The target is a cysteine-rich CPCC domain-containing protein from Pseudomonadaceae.

Target sequence: MLYTCPCCGHFSFADAPGSYEICPICFWEDDLLQLCFPDARGGANAVSLIEAQVNFVQWGACERRFRDQVRPPTIEDEKDERWFALWQRRADYPSLEEDHGGPLVAGEEACYWLRPTPGGR

Starting minibinder: LEEELREVQRILRVVKRAEIDKGEELVARGASRKELYDTLKKYTDIITTLKAREAELIELIAQ

This is the structural model for those sequences.
Amino acid sequence: MLYTCPCCGHFSFADAPGSYEICPICFWEDDLLQLCFPDARGGANAVSLIEAQVNFVQWGACERRFRDQVRPPTIEDEKDERWFALWQRRADYPSLEEDHGGPLVAGEEACYWLRPTPGGR
Amino acid sequence: LEEELREVQRILRVVKRAEIDKGEELVARGASRKELYDTLKKYTDIITTLKAREAELIELIAQ
Repeated sequence: MLYTCPCCGHFSFADAPGSYEICPICFWEDDLLQLCFPDARGGANAVSLIEAQVNFVQWGACERRFRDQVRPPTIEDEKDERWFALWQRRADYPSLEEDHGGPLVAGEEACYWLRPTPGGR
Repeated sequence: LEEELREVQRILRVVKRAEIDKGEELVARGASRKELYDTLKKYTDIITTLKAREAELIELIAQ
């Protein structure tokens, strides 16, 4: 039904990843390329997904300039238990812009929190 | 300025829709991560340029 915003981890998107919806909690715009390559700047968002996740902790928004255009999450904003911020596990997610390996991540597999950690286990 | 902003926003919607459709195509046929990046980057480069112009126009109109 709802899909997880990759920046803040809340179920705030009505459509599948890459919809270009804007999260009301953090102002992240759902850009599939930036989801699949979390260190890519540009596209829908000037900052990368990794940067946006750090900014959300610091400013409550994906970029400082959007602080006054967002709202804090409420109890009605359900958080995805499976989601984690990439900065929490940064060593497992090196730069991906030059990564040419592996098959395309389809559907929910575009969501890094639903895949095995790249270093495996 | 407002007319140009509306045109930029219209083009953004068209390019975003095109990228969405292309991404769905790539996923459906199991394209590689390299192909996804190389293909979608073309769209996001255009979007980056248009969003920069959009921001400029919004700022100019606010003056």

All structures and binding effects here are computed predictions that experiments would have to confirm.

## Trial 1: G23R+E59R

Binder Gly23, in the first helix, only grazes target Leu32, and binder Glu59, in the second, makes no lasting contact. Replacing both with arginine is expected to help, and this design becomes the template.

Arg23 lies against target Leu32 and hydrogen-bonds to the backbone of target Gly18, while Arg59 stays out of contact. Filling the space beside Leu32 is the likelier source of the gain, although neither replacement is tested alone.

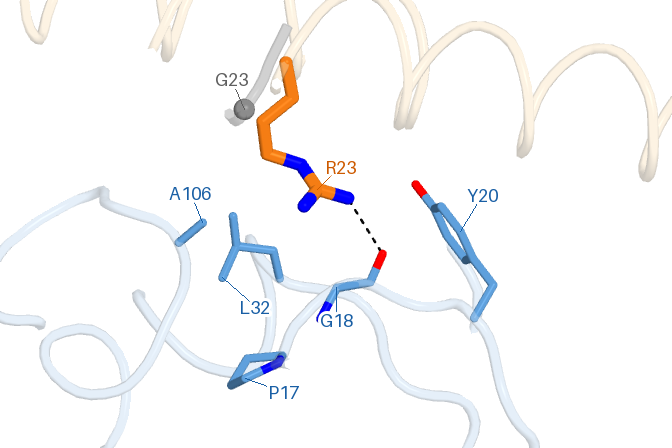
G23R near target Gly18 and Leu32, with the old side chain gray, the new one orange and target residues blue. In every panel, a dashed line is a polar contact in that particular model; the text follows the consensus of the predictions, so the two can differ.

## Trial 2: R23H+R33E

Binder Arg23 contacts target Gly18 and Leu32. Binder Arg33, early in the second helix, rests on target Leu104 and hydrogen-bonds to the Gly102 backbone. The variant ranks far lower than the template.

No reliable binding arrangement emerges. Histidine shortens the reach at 23, and glutamate reverses the charge at 33 near an acidic stretch of the target, so either could be responsible.

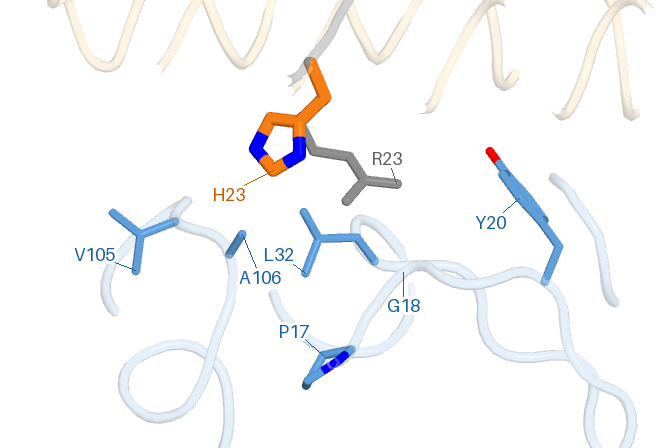
R23H overlaid on the template's pose, near target Gly18 and Leu32.

## Trial 3: K16Q+T44V

In the first helix, binder Lys16 lies on target Tyr20 and forms a salt bridge with target Glu29. In the second, binder Thr44 touches target Leu33. These replacements are expected to hurt badly.

The binder cannot be placed with confidence. Losing a positive charge or a hydroxyl on this partly acidic surface may be the cause.

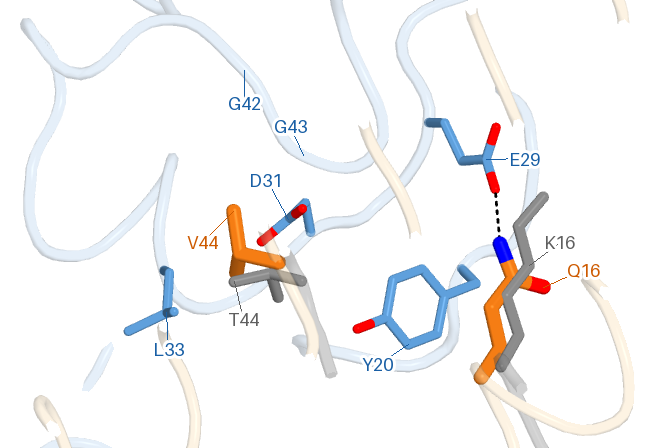
K16Q+T44V with target Tyr20, Glu29, Asp31 and Leu33.

## Trial 4: E19D+T44V

Binder Glu19, in the first helix, packs against and hydrogen-bonds to target Tyr20, while binder Thr44 meets target Leu33. Again the design ranks much lower.

Asp19 and Val44 keep those contacts. Elsewhere, binder Arg33 loses its bond to target Gly102, but binder Val27 and Ala31 gain contacts with the same target loop. These exchanges do not explain so large a drop.

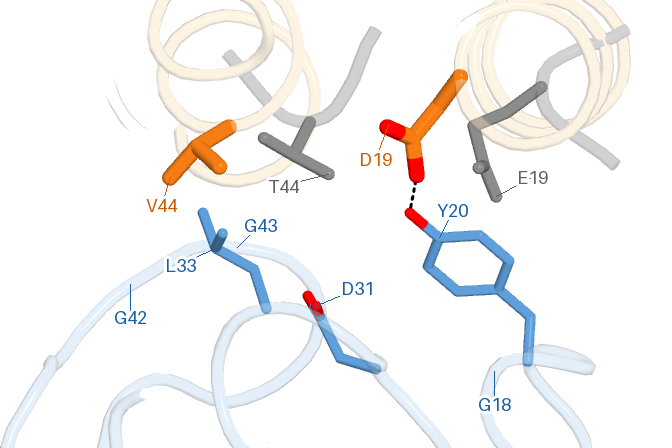
E19D+T44V with target Tyr20, Asp31 and Leu33.

## Trial 5: K16R+R23Q

Binder Lys16 engages target Tyr20 and Glu29, and binder Arg23 engages target Gly18 and Leu32. The pair is expected to hurt considerably.

Arg16 and Gln23 retain all these partners, including the salt bridge. Binder Arg33 switches backbone partners, binder Tyr37 leaves target Leu104, and binder Ile47 leaves target Gly43. A subtly poorer fit is possible, but the contacts offer no clear cause.

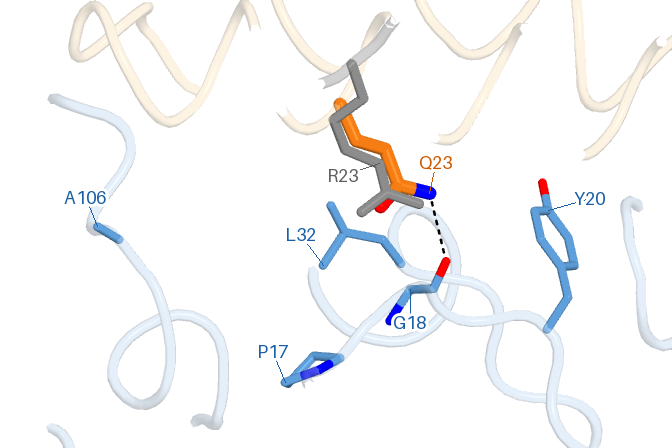
R23Q with target Gly18, Tyr20 and Leu32.

## Trial 6: E19K+R33Y

Binder Glu19 hydrogen-bonds to target Tyr20, and binder Arg33 contacts target Gly102 and Leu104. With lysine and tyrosine in their places, the design ranks far lower.

Its position on the target is uncertain. Lysine cannot accept a hydrogen bond as glutamate can, and tyrosine substitutes a rigid, neutral ring for a flexible cation. Either change might disrupt the fit.

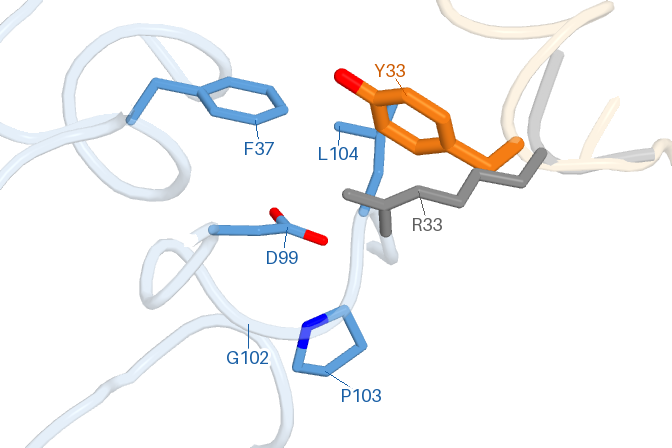
R33Y overlaid on the template's pose, near target Asp99, Gly102 and Leu104.

## Trial 7: R33K+Y37F

Binder Arg33 sits against target Gly102 and Leu104. One turn along, binder Tyr37 touches target Leu33, Phe37 and Leu104. These conservative replacements are expected to hurt.

Lys33 gains a salt bridge to target Asp99. The binder's new Phe37 touches target Phe37 and Leu96 but misses both former leucine partners, and binder Thr44 also leaves target Leu33. The lost packing may outweigh the new charge pair.

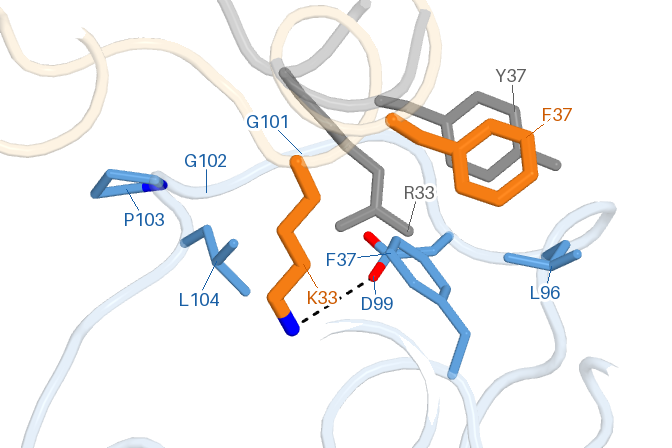
R33K+Y37F near target Phe37, Leu96, Asp99 and Leu104, with the template overlaid on the new pose.

## Trial 8: R23K+I47M

Binder Arg23 contacts target Gly18 and Leu32, while binder Ile47, in the second helix, packs against target Tyr20 and Gly43. The result ranks well below the template, by a large margin.

No dependable complex is predicted. Lysine preserves charge and methionine preserves hydrophobicity, which suggests that shape matters at one or both sites.

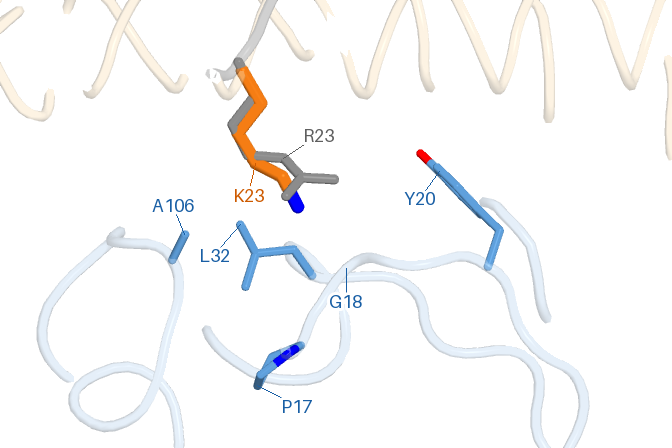
R23K overlaid on the template's pose, near target Gly18 and Leu32.

## Trial 9: V14A+R23M

Binder Val14, in the first helix, has no persistent target contact. Binder Arg23 touches target Leu32 and bonds to the Gly18 backbone. The ranking is about unchanged, and the template stays.

Ala14 remains out of contact, and Met23 packs against target Leu32 and Ala106. The binder shifts, with its Lys16 trading the target Glu29 salt bridge for a bond to the Ser19 backbone. Nonpolar packing at 23 can apparently stand in for arginine's contacts.

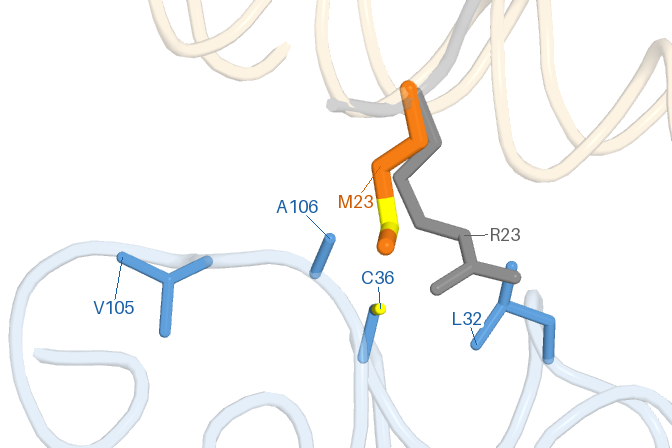
R23M near target Leu32 and Ala106, with the template overlaid on the new pose.

## Trial 10: L36I+I47L

In the second helix, binder Leu36 rests on target Leu104, and binder Ile47 on target Tyr20 and Gly43. Exchanging these isomers is expected to hurt severely.

The prediction settles on no trustworthy placement. Only side-chain branching changes, so at least one site probably needs its particular shape.

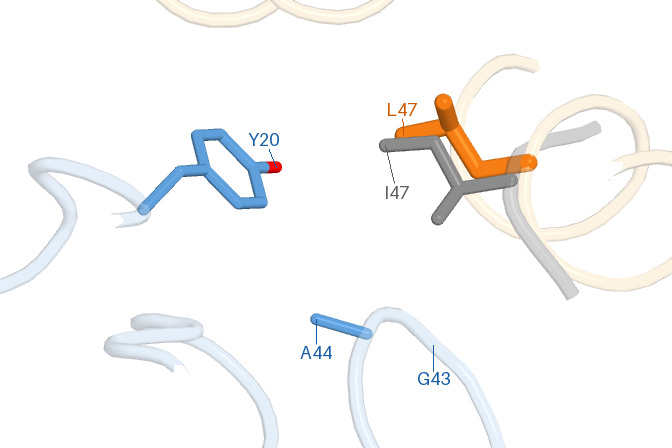
I47L overlaid on the template's pose, near target Tyr20, Gly43 and Ala44.

## Trial 11: K16V+I47T

Binder Lys16 and Ile47 both touch target Tyr20, and they also reach target Glu29 and Gly43, respectively. This variant ranks far lower.

Its binding geometry is unresolved. Both replacements are shorter, so they plausibly strip packing from Tyr20, with valine also removing a charge.

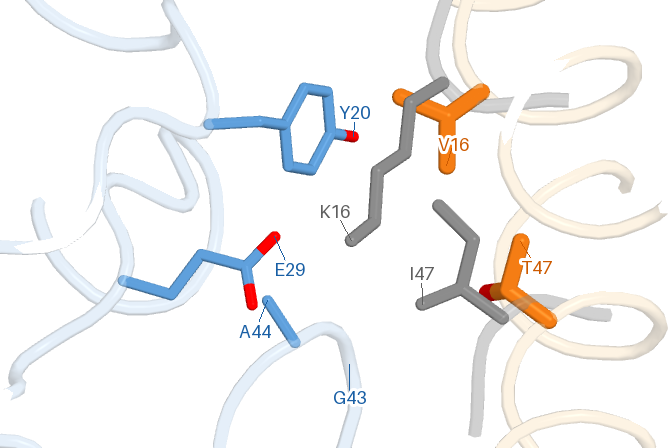
K16V+I47T overlaid on the template's pose, near target Tyr20, Glu29 and Gly43.

## Trial 12: E19Q+T48I

Binder Glu19 packs against and hydrogen-bonds to target Tyr20. Binder Thr48, in the second helix, bonds to the backbone of target Gly43. The design ranks higher and becomes the template, carrying G23R+E59R with it.

In a shifted pose, Gln19 keeps the Tyr20 bond and touches target Leu32, while Ile48 covers target Gly43 and Ala44. Binder Lys16 gives up target Glu29 for the Ser19 backbone, binder Ile20 leaves target Ser19 and Tyr20, and binder Arg23 bonds to the target Glu108 backbone. A neutral amide near an acidic surface and added nonpolar packing could both contribute.

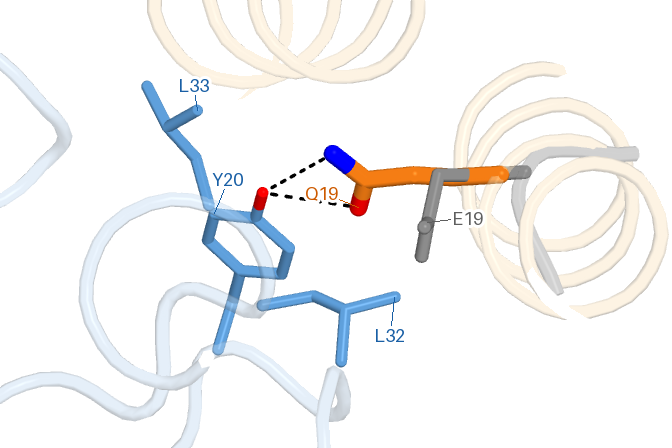
E19Q near target Tyr20, Leu32 and Leu33, with the previous template overlaid on the new pose.

## Trial 13: T44V+I47V

Binder Thr44 now hydrogen-bonds to target Tyr20 and Asp31 and touches target Leu33 and Gly43. Binder Ile47 lies on Tyr20. Valine at both positions is expected to hurt greatly.

The binder adopts a different pose, with Val44 against target Glu21 and Val47 just brushing target Ala14. Valine cannot make threonine's hydrogen bonds and is smaller than isoleucine, so the grip around Tyr20 probably suffers.

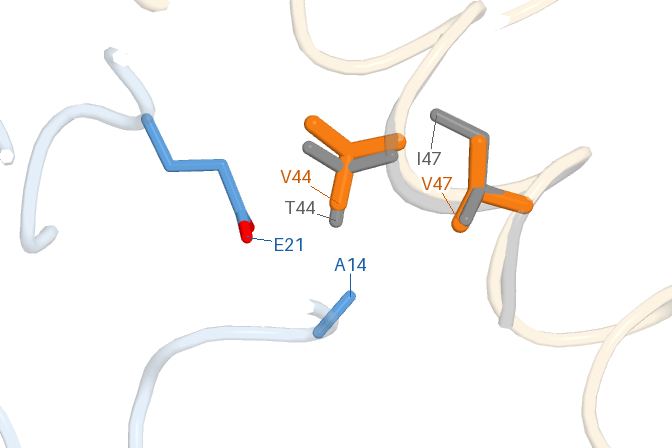
T44V+I47V near target Ala14 and Glu21, with the template overlaid on the new pose.

## Trial 14: R23N+I48M

Binder Arg23 touches target Leu32 and Ala110 and bonds to the Glu108 backbone. Binder Ile48 covers target Gly43 and Ala44. The variant ranks about level with the template, which is retained.

Asn23 packs against target Leu32 and Ala106 and bonds to the Val105 backbone. Met48 reaches target Tyr20, Glu29 and Ala44. These contacts may offset losses elsewhere, including binder Arg33's salt bridge to target Glu108.

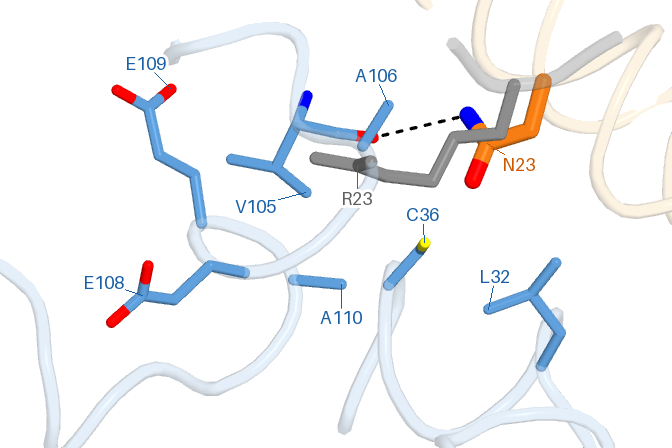
R23N with target Leu32, Val105, Ala106 and Glu108.

## Trial 15: R23I+R33K

Both binder arginines engage target Glu108, Arg23 by a backbone hydrogen bond and Arg33 by a salt bridge. They also touch target Leu32 and Leu104, respectively. Replacing them drops the design far down the ranking.

Ile23 contacts target Leu104 instead of Leu32, and Lys33 pairs with target Asp99. Binder Ala31, in the connecting loop, loses its backbone bond to Leu104. Several lost anchors together may explain the decline.

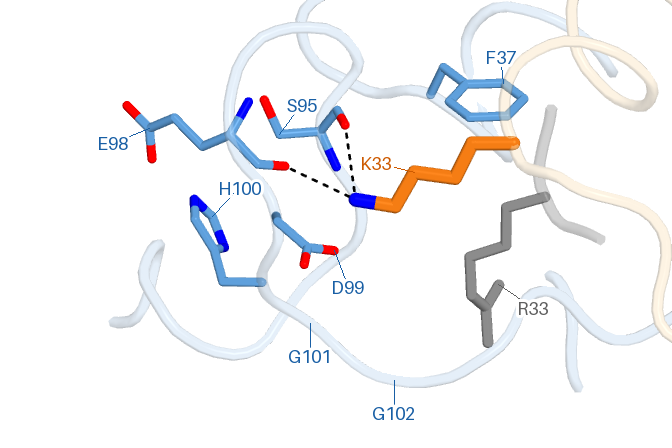
R33K with target Phe37, Asp99 and Gly102.

## Trial 16: A31D+R33Y

Binder Ala31 makes a backbone-to-backbone hydrogen bond with target Leu104. Binder Arg33 packs against that leucine and pairs with target Glu108. The replacements are expected to hurt substantially.

Asp31 of the binder hardly reaches Leu104. Tyr33 touches target Pro94, His100 and Leu104 but cannot form a salt bridge, and binder Arg23 also lets go of Glu108. The added packing seemingly fails to compensate for the lost polar links.

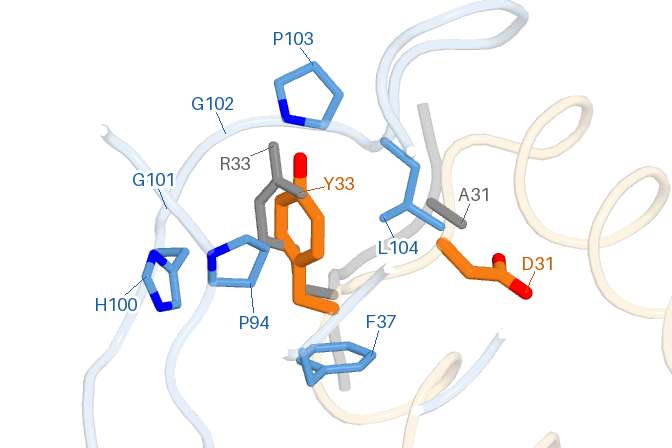
A31D+R33Y with target Pro94, His100 and Leu104.

## Trial 17: R33L+K51V

Binder Arg33 contacts target Leu104 and Glu108. Binder Lys51, in the second helix, lies on target Tyr20, bonds to its backbone and pairs with target Glu29. This design ranks much lower.

No convincing pose is found. The nonpolar replacements remove a salt bridge at each end of the interface, a plausible cause, though their separate effects are unknown.

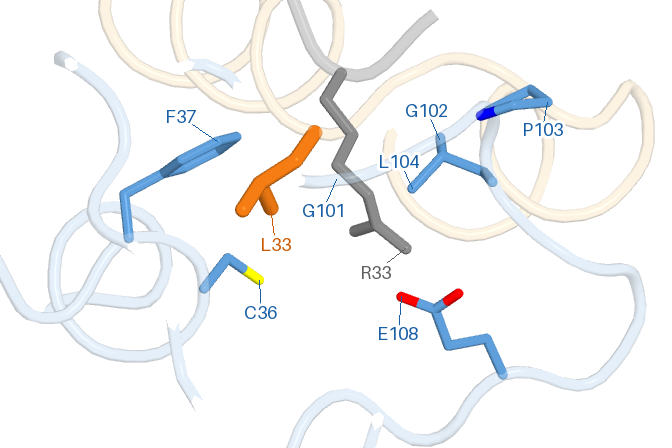
R33L overlaid on the template's pose, near target Phe37, Leu104 and Glu108.

## The best design and what the target favors

The overall best is the trial 12 design, E19Q+G23R+T48I+E59R, which ranks far higher than the start and has a confidently predicted interface.

Final sequence: LEEELREVQRILRVVKRAQIDKREELVARGASRKELYDTLKKYTDIIITLKAREAELIRLIAQ

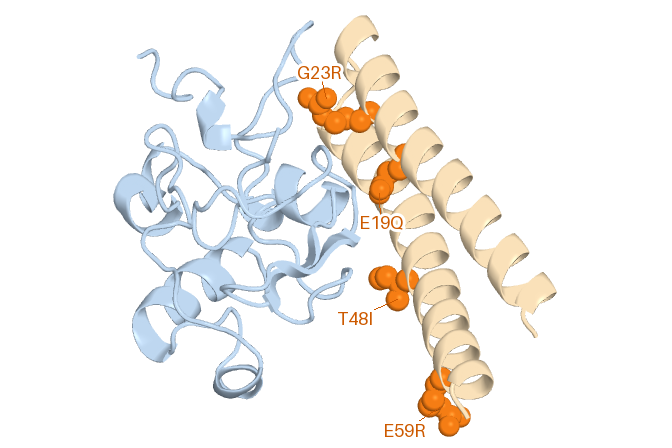
The final complex, with the target pale blue, the binder pale orange and side chains that differ from the start as orange spheres.

Because replacements come in pairs, preferences at single positions are inferences. Around target Tyr20, the predictions favor binder Lys16 and Ile47 for packing, Gln19 for a neutral hydrogen bond, Thr44 for a hydroxyl that also reaches target Asp31, and Lys51 for a salt bridge to target Glu29. A nonpolar side chain at binder position 48, isoleucine or possibly methionine, suits the surface at target Ala44.

Binder Leu36, Tyr37 and Leu40 cover the hydrophobic patch formed by target Leu32, Leu33, Phe37 and Leu104. Binder position 23 favors a side chain that reaches Leu32, such as arginine, with methionine and asparagine tolerated in the pairs tried, though that contact alone is no guarantee. Binder Val27, Ala31 and Arg33 hold the target loop from Leu104 to Glu108 through packing, a backbone bond and a salt bridge.

The predictions argue against valine at binder position 44 and against replacing binder Lys16, Arg33 or Ile47. Every variant with such a change ranks lower, even when the new residue is chemically similar.